The target is a Knr4/Smi1-like domain-containing protein from Gammaproteobacteria.

Target sequence: MAFNLTEEQLVHTEVELCARLPHDYRASMKTDNGGEVTTEEDDWELYPIKDNSDRKRLARTCNHIIAETKACFGFGNFPHHALAIASNGLGDQMVFLKESEQFKPEVYVWFHETGEIKLLASSFAKLEKL

Starting minibinder: GSKKEEREEKRKEYKEFQEYRIEIYELALEIEEALEQGNKKKAKKLMKKIKKLLENMPSKVRYPFLFYMMKDVLKKIIELKKRLQ

A model of the two together, with the target as the first chain:
């Protein structure tokens, strides 16, 4: 019983971000909005894409990528062009980086203690989604 | 415990915190709907559920990150309390 996400809801988020999300990330979230992914260094809880199609979905997605990215700006050194898509539960963020009107396909970690950014994968599809 | 076990415990606390946050947010939306329908009695009953959840929430809200995440929910709760008075 996968939680699906419509193209319409994805487009709402892209309009708000003023940028296109990476193709394989969009595809993955459409079939399972949220979930967990694994990298060599860590396990990550994905933030969902906002889904306001009904009250239960809206509440279920209250920790969506836009909200969590806004919260990350409270750290003070979070990059202005980063979009937080997952958390390791310890403060570090999995991010896409914006270039013009697109988020690049590469997946990075932003380490909250140092501000360092490190490449995790060349694309979201290379991550193991559970 | 080991460093691995300590990390897993922190992740469990993070997931538990998110579950409370989601449930509180859902109740806040229900209160907002009830008030739009003029049903203050239902809204007050739901607000009592929120208060109970807040009391039972894990007290380990020492990470500034988690506090920022609660800000929007708490702000919404305060606004709804004003409308219930």

All structures and binding effects here were computed rather than measured, and could be mistaken.

## Round 1: I22V

With I22V, predicted binding stayed about level with the starting design. Ile22, in the binder's first helix, had only grazed the target's Ala59, Arg60 and Cys62. The smaller valine rested on Arg60, but the change was not kept.

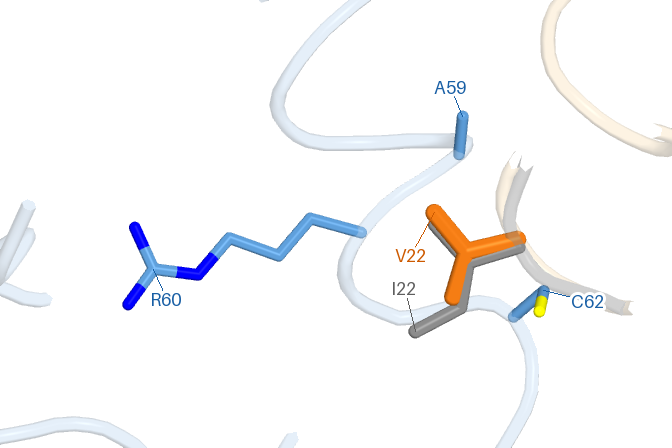
I22V beside target Ala59, Arg60 and Cys62, with the old side chain gray, the new one orange and target residues blue. In every panel, a dashed line is a polar contact in that particular model; the discussion ignores those that don't recur across predictions.

## Round 2: E26D and M69R

As I read the prediction, E26D with M69R made little difference to binding. Asp26 added salt bridges to target Arg55 and Lys56, while Arg69, in the third helix, reached target Tyr47 and Glu68. The binder's Glu30 lost its own bridge to Arg55, perhaps offsetting these additions. Neither change was kept.

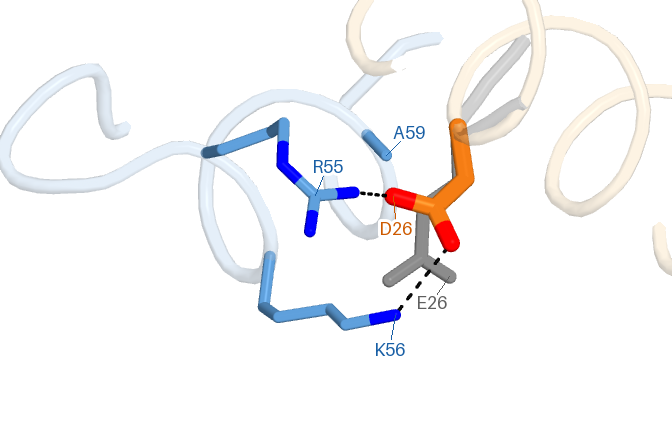
E26D with target Arg55, Lys56 and Ala59.

## Round 3: K10Q and E26D

In the model, K10Q with E26D appeared to boost binding. Gln10 lay against target Leu90, as the lysine had, and Asp26 took over the salt bridge to target Arg55 from the binder's Glu30. Neither change was tested alone, so the credit belonged to the pair. This design became the current lead.

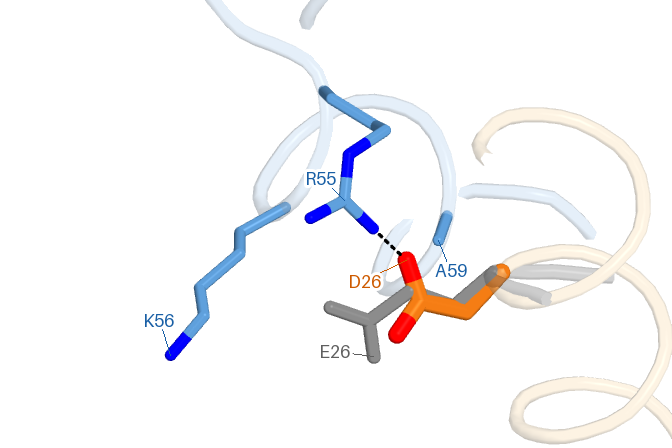
E26D near target Arg55, Lys56 and Ala59.

## Round 4: R11E, I22L and E30I

The predicted effect of R11E, I22L and E30I was a steep drop in binding, with no reliable pose. The binder's Arg11 had paired with target Asp42 and hydrogen-bonded to the backbone of Asp43 and Asn88. A glutamate facing those acids was the likeliest culprit, since binder positions 22 and 30 had made only modest contact.

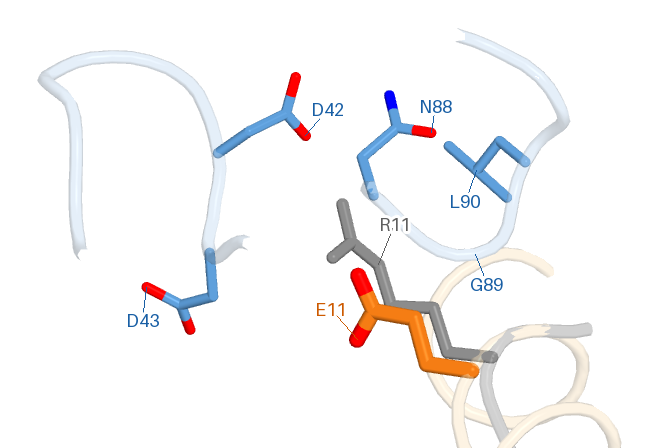
R11E with target Asp42, Asp43, Asn88 and Leu90.

## Round 5: R21D and M69K

After R21D and M69K, predicted binding fell below the current lead. Arg21, on the first helix, had lain against target Asn63 and formed a salt bridge with Glu68. The short, negative aspartate did neither. The binder's Lys69 picked up a bridge to Glu68, apparently too little to compensate.

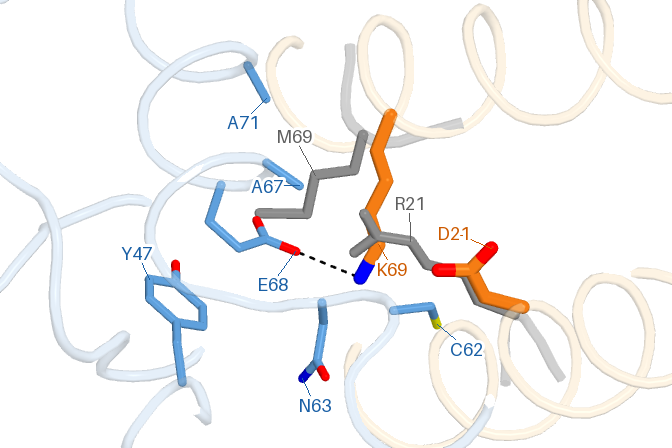
R21D and M69K with target Cys62, Asn63 and Glu68.

## Round 6: Y25P

To my eye, Y25P was a major loss for predicted binding, leaving no trustworthy pose. The binder's Tyr25 had covered target Ala59 and Cys62. Proline lacks the backbone hydrogen a helix needs, so it probably distorted the first helix as well as removing that contact.

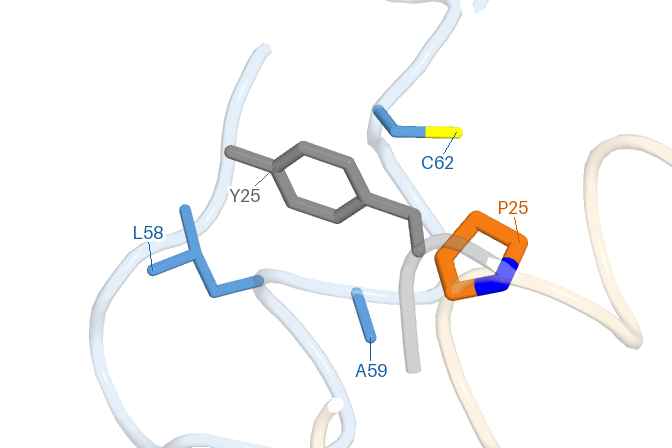
Y25P beside target Leu58, Ala59 and Cys62.

## Round 7: M69I

By the calculation, M69I appeared to strengthen binding greatly. The binder's Met69 had leaned on target Glu68, whereas isoleucine only brushed Glu68 and Ala71, so its own contacts did not explain the gain. Nearby, the binder's loop residue Tyr63 gained hydrogen bonds to target Tyr47 and Ser87, suggesting that isoleucine helped the loop settle. It joined the current lead.

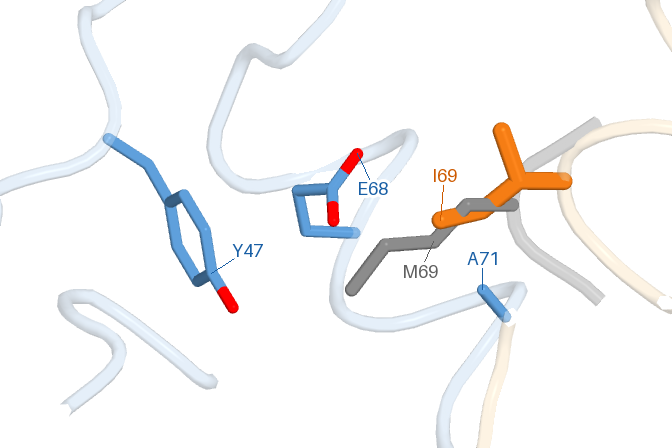
M69I with target Tyr47, Glu68 and Ala71.

## Round 8: R11K, Y25T and D72E

Together, R11K, Y25T and D72E improved predicted binding. Lys11 preserved the salt bridge to target Asp42, Glu72 preserved the one to target Lys70, and Thr25 fitted against target Ala59 and Cys62. The binder's Arg21 also gained a hydrogen bond to the Cys62 backbone. No single change could be credited, and all three entered the current lead.

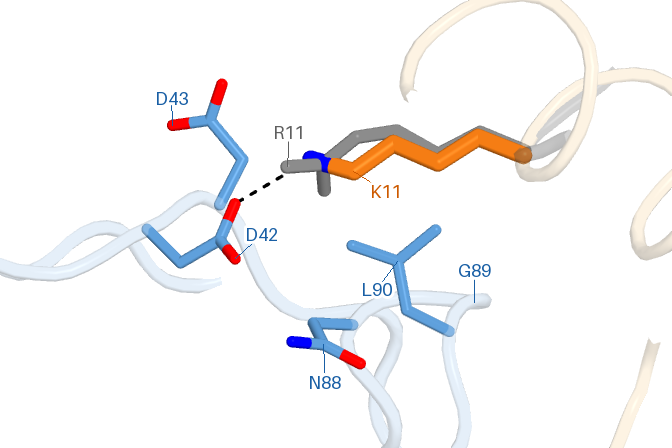
R11K with target Asp42, Asp43, Asn88 and Leu90.

## Round 9: P64E

With P64E, modelled binding weakened. Pro64, in the binder's loop, had nestled against target Phe75, Leu90, Gly91 and His112. Glutamate held on to Phe75 alone, and the neighboring binder Tyr63 lost its hydrogen bonds. Proline's rigid ring probably both filled this largely nonpolar patch and shaped the loop.

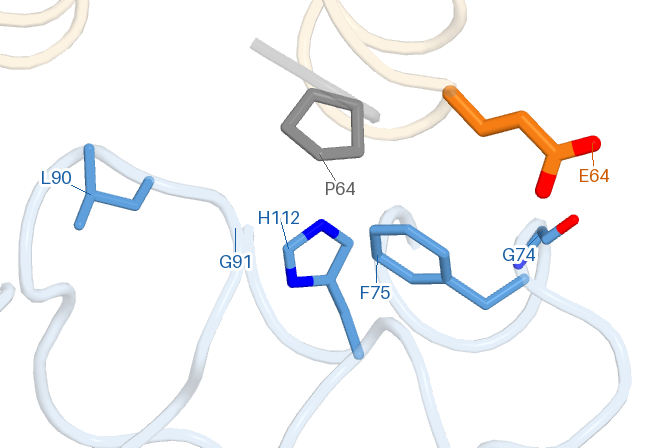
P64E with target Phe75, Leu90, Gly91 and His112.

## Round 10: D26V and E30R

I took D26V with E30R as a heavy loss for predicted binding. Valine gave up the salt bridges from binder Asp26 to target Arg55 and Lys56, and Arg30 found no stable contact. Removing two acids and adding a positive charge likely suited this basic target helix poorly.

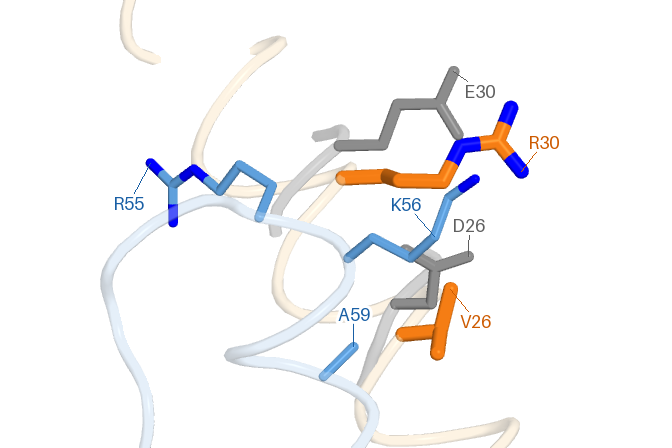
D26V and E30R with target Arg55, Lys56 and Ala59.

## Round 11: E33D

In the model, E33D appeared neutral for binding. The shorter acid on the binder's first helix still bridged to target Arg55, suggesting some tolerance for length. The current lead kept its glutamate.

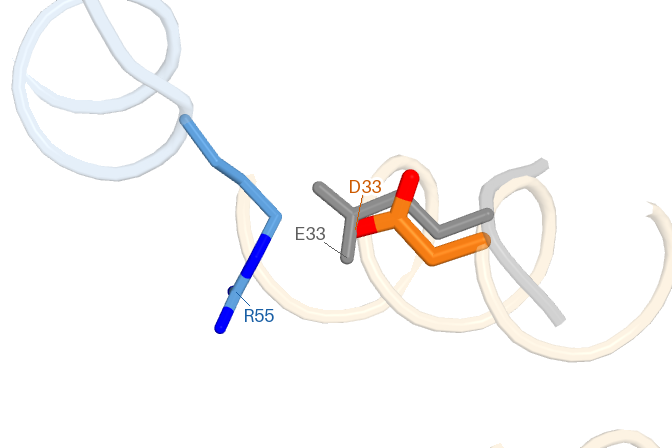
E33D beside target Arg55.

## Round 12: R7I, I22T and P64M

The computed effect of R7I, I22T and P64M was sharply reduced binding and a shifted pose. Ile7 still touched target Leu90 but could not replace arginine's salt bridge to Asp42, while Thr22 rested on target Arg60. Met64 lost the proline's contacts altogether, consistent with the loop needing that ring, though the blame could not be divided.

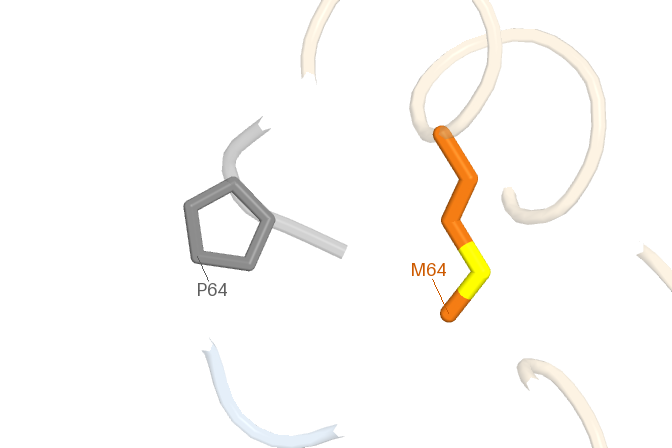
P64M, with the old binder laid onto the new pose and no target residue close enough to draw.

## Round 13: D26V and L29R

After D26V and L29R, predicted binding fell far below the current lead. Val26 again gave up the salt bridges to target Arg55 and Lys56. The binder's Leu29 had sat against target Arg55, Leu58 and Ala59, but arginine retained only Leu58, possibly repelled by the nearby positive charges.

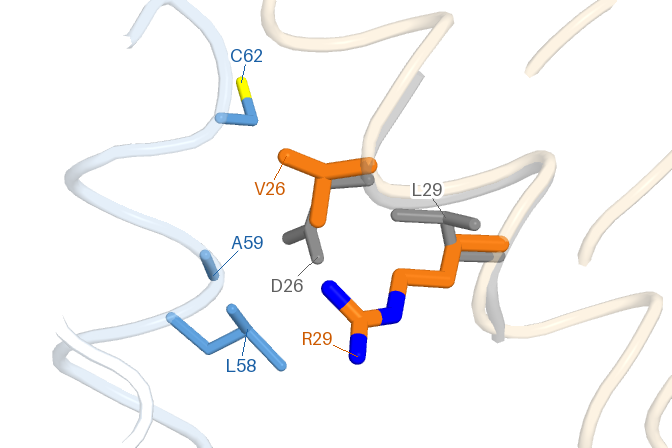
D26V and L29R with target Leu58, Ala59 and Cys62, the old binder laid onto the new pose.

## Round 14: Y63A, F65A and Y68P

As I read it, the combination of Y63A, F65A and Y68P badly damaged predicted binding. The binder's Tyr63 had hydrogen-bonded to target Tyr47, Ser87 and Gln93, while Phe65 had filled a patch including target Ala71, Cys72, Phe75 and Trp110. The alanines left little of this. Pro68 still touched the target but lost tyrosine's hydrogen bond to the target's Gly74 backbone, and may have strained the third helix.

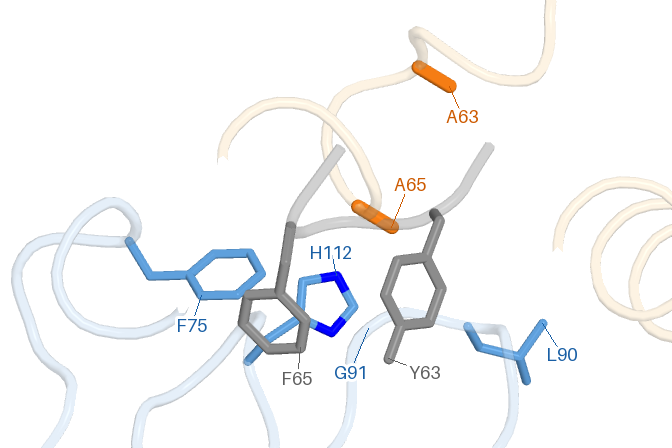
Y63A and F65A with target Phe75, Leu90, Gly91 and His112, the old binder laid onto the new pose.

## Round 15: Q10E, Y14E and Q18F

By the calculation, Q10E, Y14E and Q18F appeared to compromise binding severely. Glu10 stayed on target Leu90 and Phe18 gained contact with target Cys62 and Asn63, but Glu14 hardly reached target Gly89, which tyrosine had covered. The binder's Tyr63 also lost hydrogen bonds. Adding acids near an already acidic part of the target may have contributed.

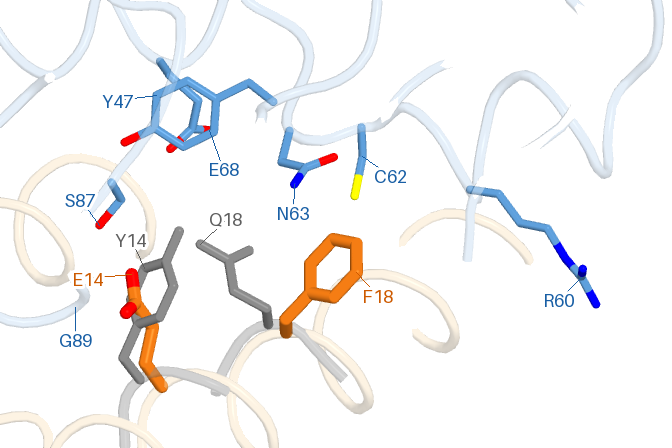
Y14E and Q18F with target Cys62, Asn63, Ser87 and Gly89.

## Round 16: K11L and R21N

The modelled effect of K11L with R21N was much weaker binding. Leu11 lay against target Asp43, Asn88 and Gly89 but lost the salt bridge to Asp42. Asn21 still touched target Cys62 but lost the bridge to Glu68. As in rounds 4 and 5, these binder positions seemed to need long, positive side chains.

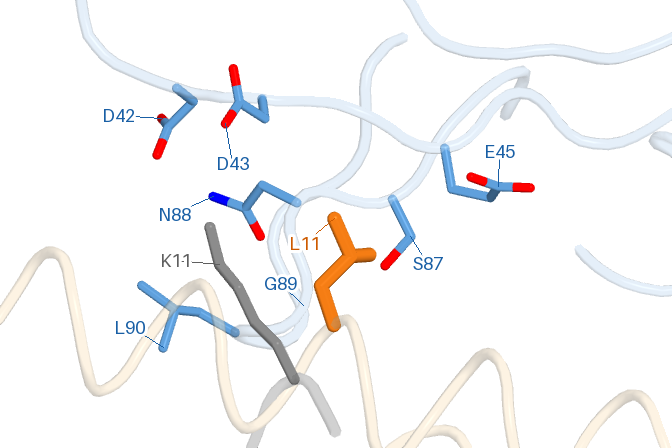
K11L with target Asp42, Asp43, Asn88 and Gly89.

## Round 17: R7K, E30R and Y63F

With R7K, E30R and Y63F, predicted binding declined. Lys7 missed the salt bridge to target Asp42, and Arg30 placed a like charge beside target Arg55. Phe63 still covered target Gly89, Leu90 and Gly91 but lacked the hydroxyl for tyrosine's hydrogen bonds. Any of these could have contributed.

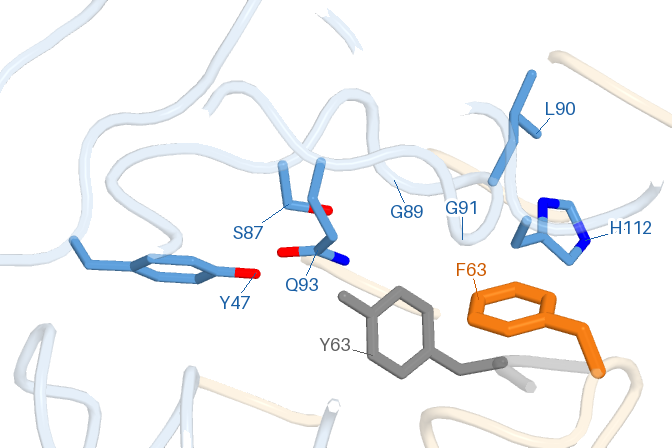
Y63F with target Tyr47, Ser87, Leu90 and Gln93.

## Round 18: I22V, Y63A and F65A

I read I22V, Y63A and F65A as a loss for predicted binding. Ala63 scarcely reached target Leu90, and Ala65 kept only target Phe75. Val22 rested on target Arg60, as it had harmlessly in round 1, which pointed to the missing aromatic rings. The drop was smaller than in round 14, hinting that Y68P had added damage there.

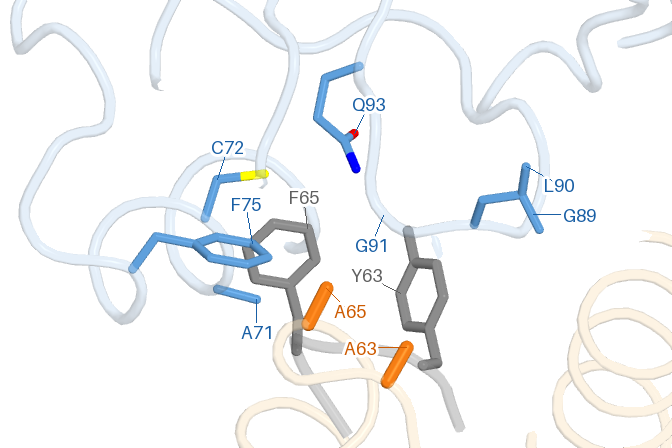
Y63A and F65A with target Ala71, Phe75, Leu90 and Gln93.

## Round 19: I22Y and D26N

In the model, I22Y with D26N appeared to leave binding about the same. Tyr22 lay across target Ala59 and Arg60. Asn26 traded the salt bridges for a hydrogen bond to target Arg55, while the binder's Glu30 regained a bridge to that arginine, perhaps compensating. Neither change was kept.

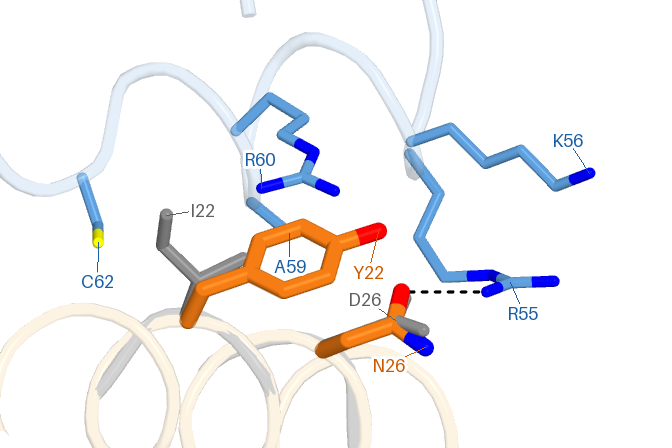
I22Y and D26N with target Arg55, Lys56, Ala59 and Arg60.

## What this target wants

The best design was the current lead from round 8, carrying K10Q, R11K, Y25T, E26D, M69I and D72E. It was predicted to bind far better than the start, with a confidently modelled interface.

Final minibinder: GSKKEEREEQKKEYKEFQEYRIEITDLALEIEEALEQGNKKKAKKLMKKIKKLLENMPSKVRYPFLFYIMKEVLKKIIELKKRLQ

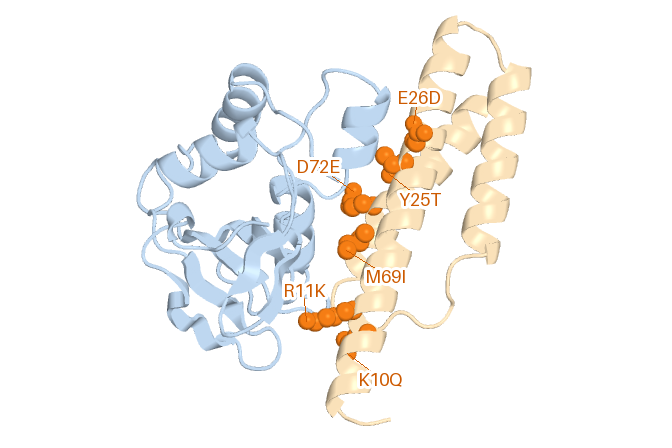
The final complex, with the target pale blue, the binder pale orange and side chains that differ from the start as orange spheres.

The predictions favored a first helix whose charges complemented the target, though much of the evidence came from combined changes. That meant binder Arg7 and a lysine or arginine at 11 facing target Asp42, and Arg21 facing target Glu68. Farther along, acids at binder positions 26, 30 and 33 suited the basic patch around target Arg55 and Lys56, with asparagine tolerated at 26. Binder Tyr14, Thr25 and Leu29 supplied packing, while position 22 accepted varied sizes.

In the binder's loop, the predictions favored Tyr63 for its ring and hydroxyl, Pro64 for its compact rigidity, and Phe65 for the patch around target Phe75 and Trp110. In the third helix, binder Tyr68 held the target's Gly74 backbone and Glu72 paired with target Lys70. Isoleucine at binder position 69 gave the clearest predicted gain from a single change, despite little direct contact.

The models argued against removing the binder's positive charge at 11 or 21, putting arginine at 29 or 30, placing valine at 26, introducing proline into the contacting helices, and replacing the loop's proline or aromatic rings.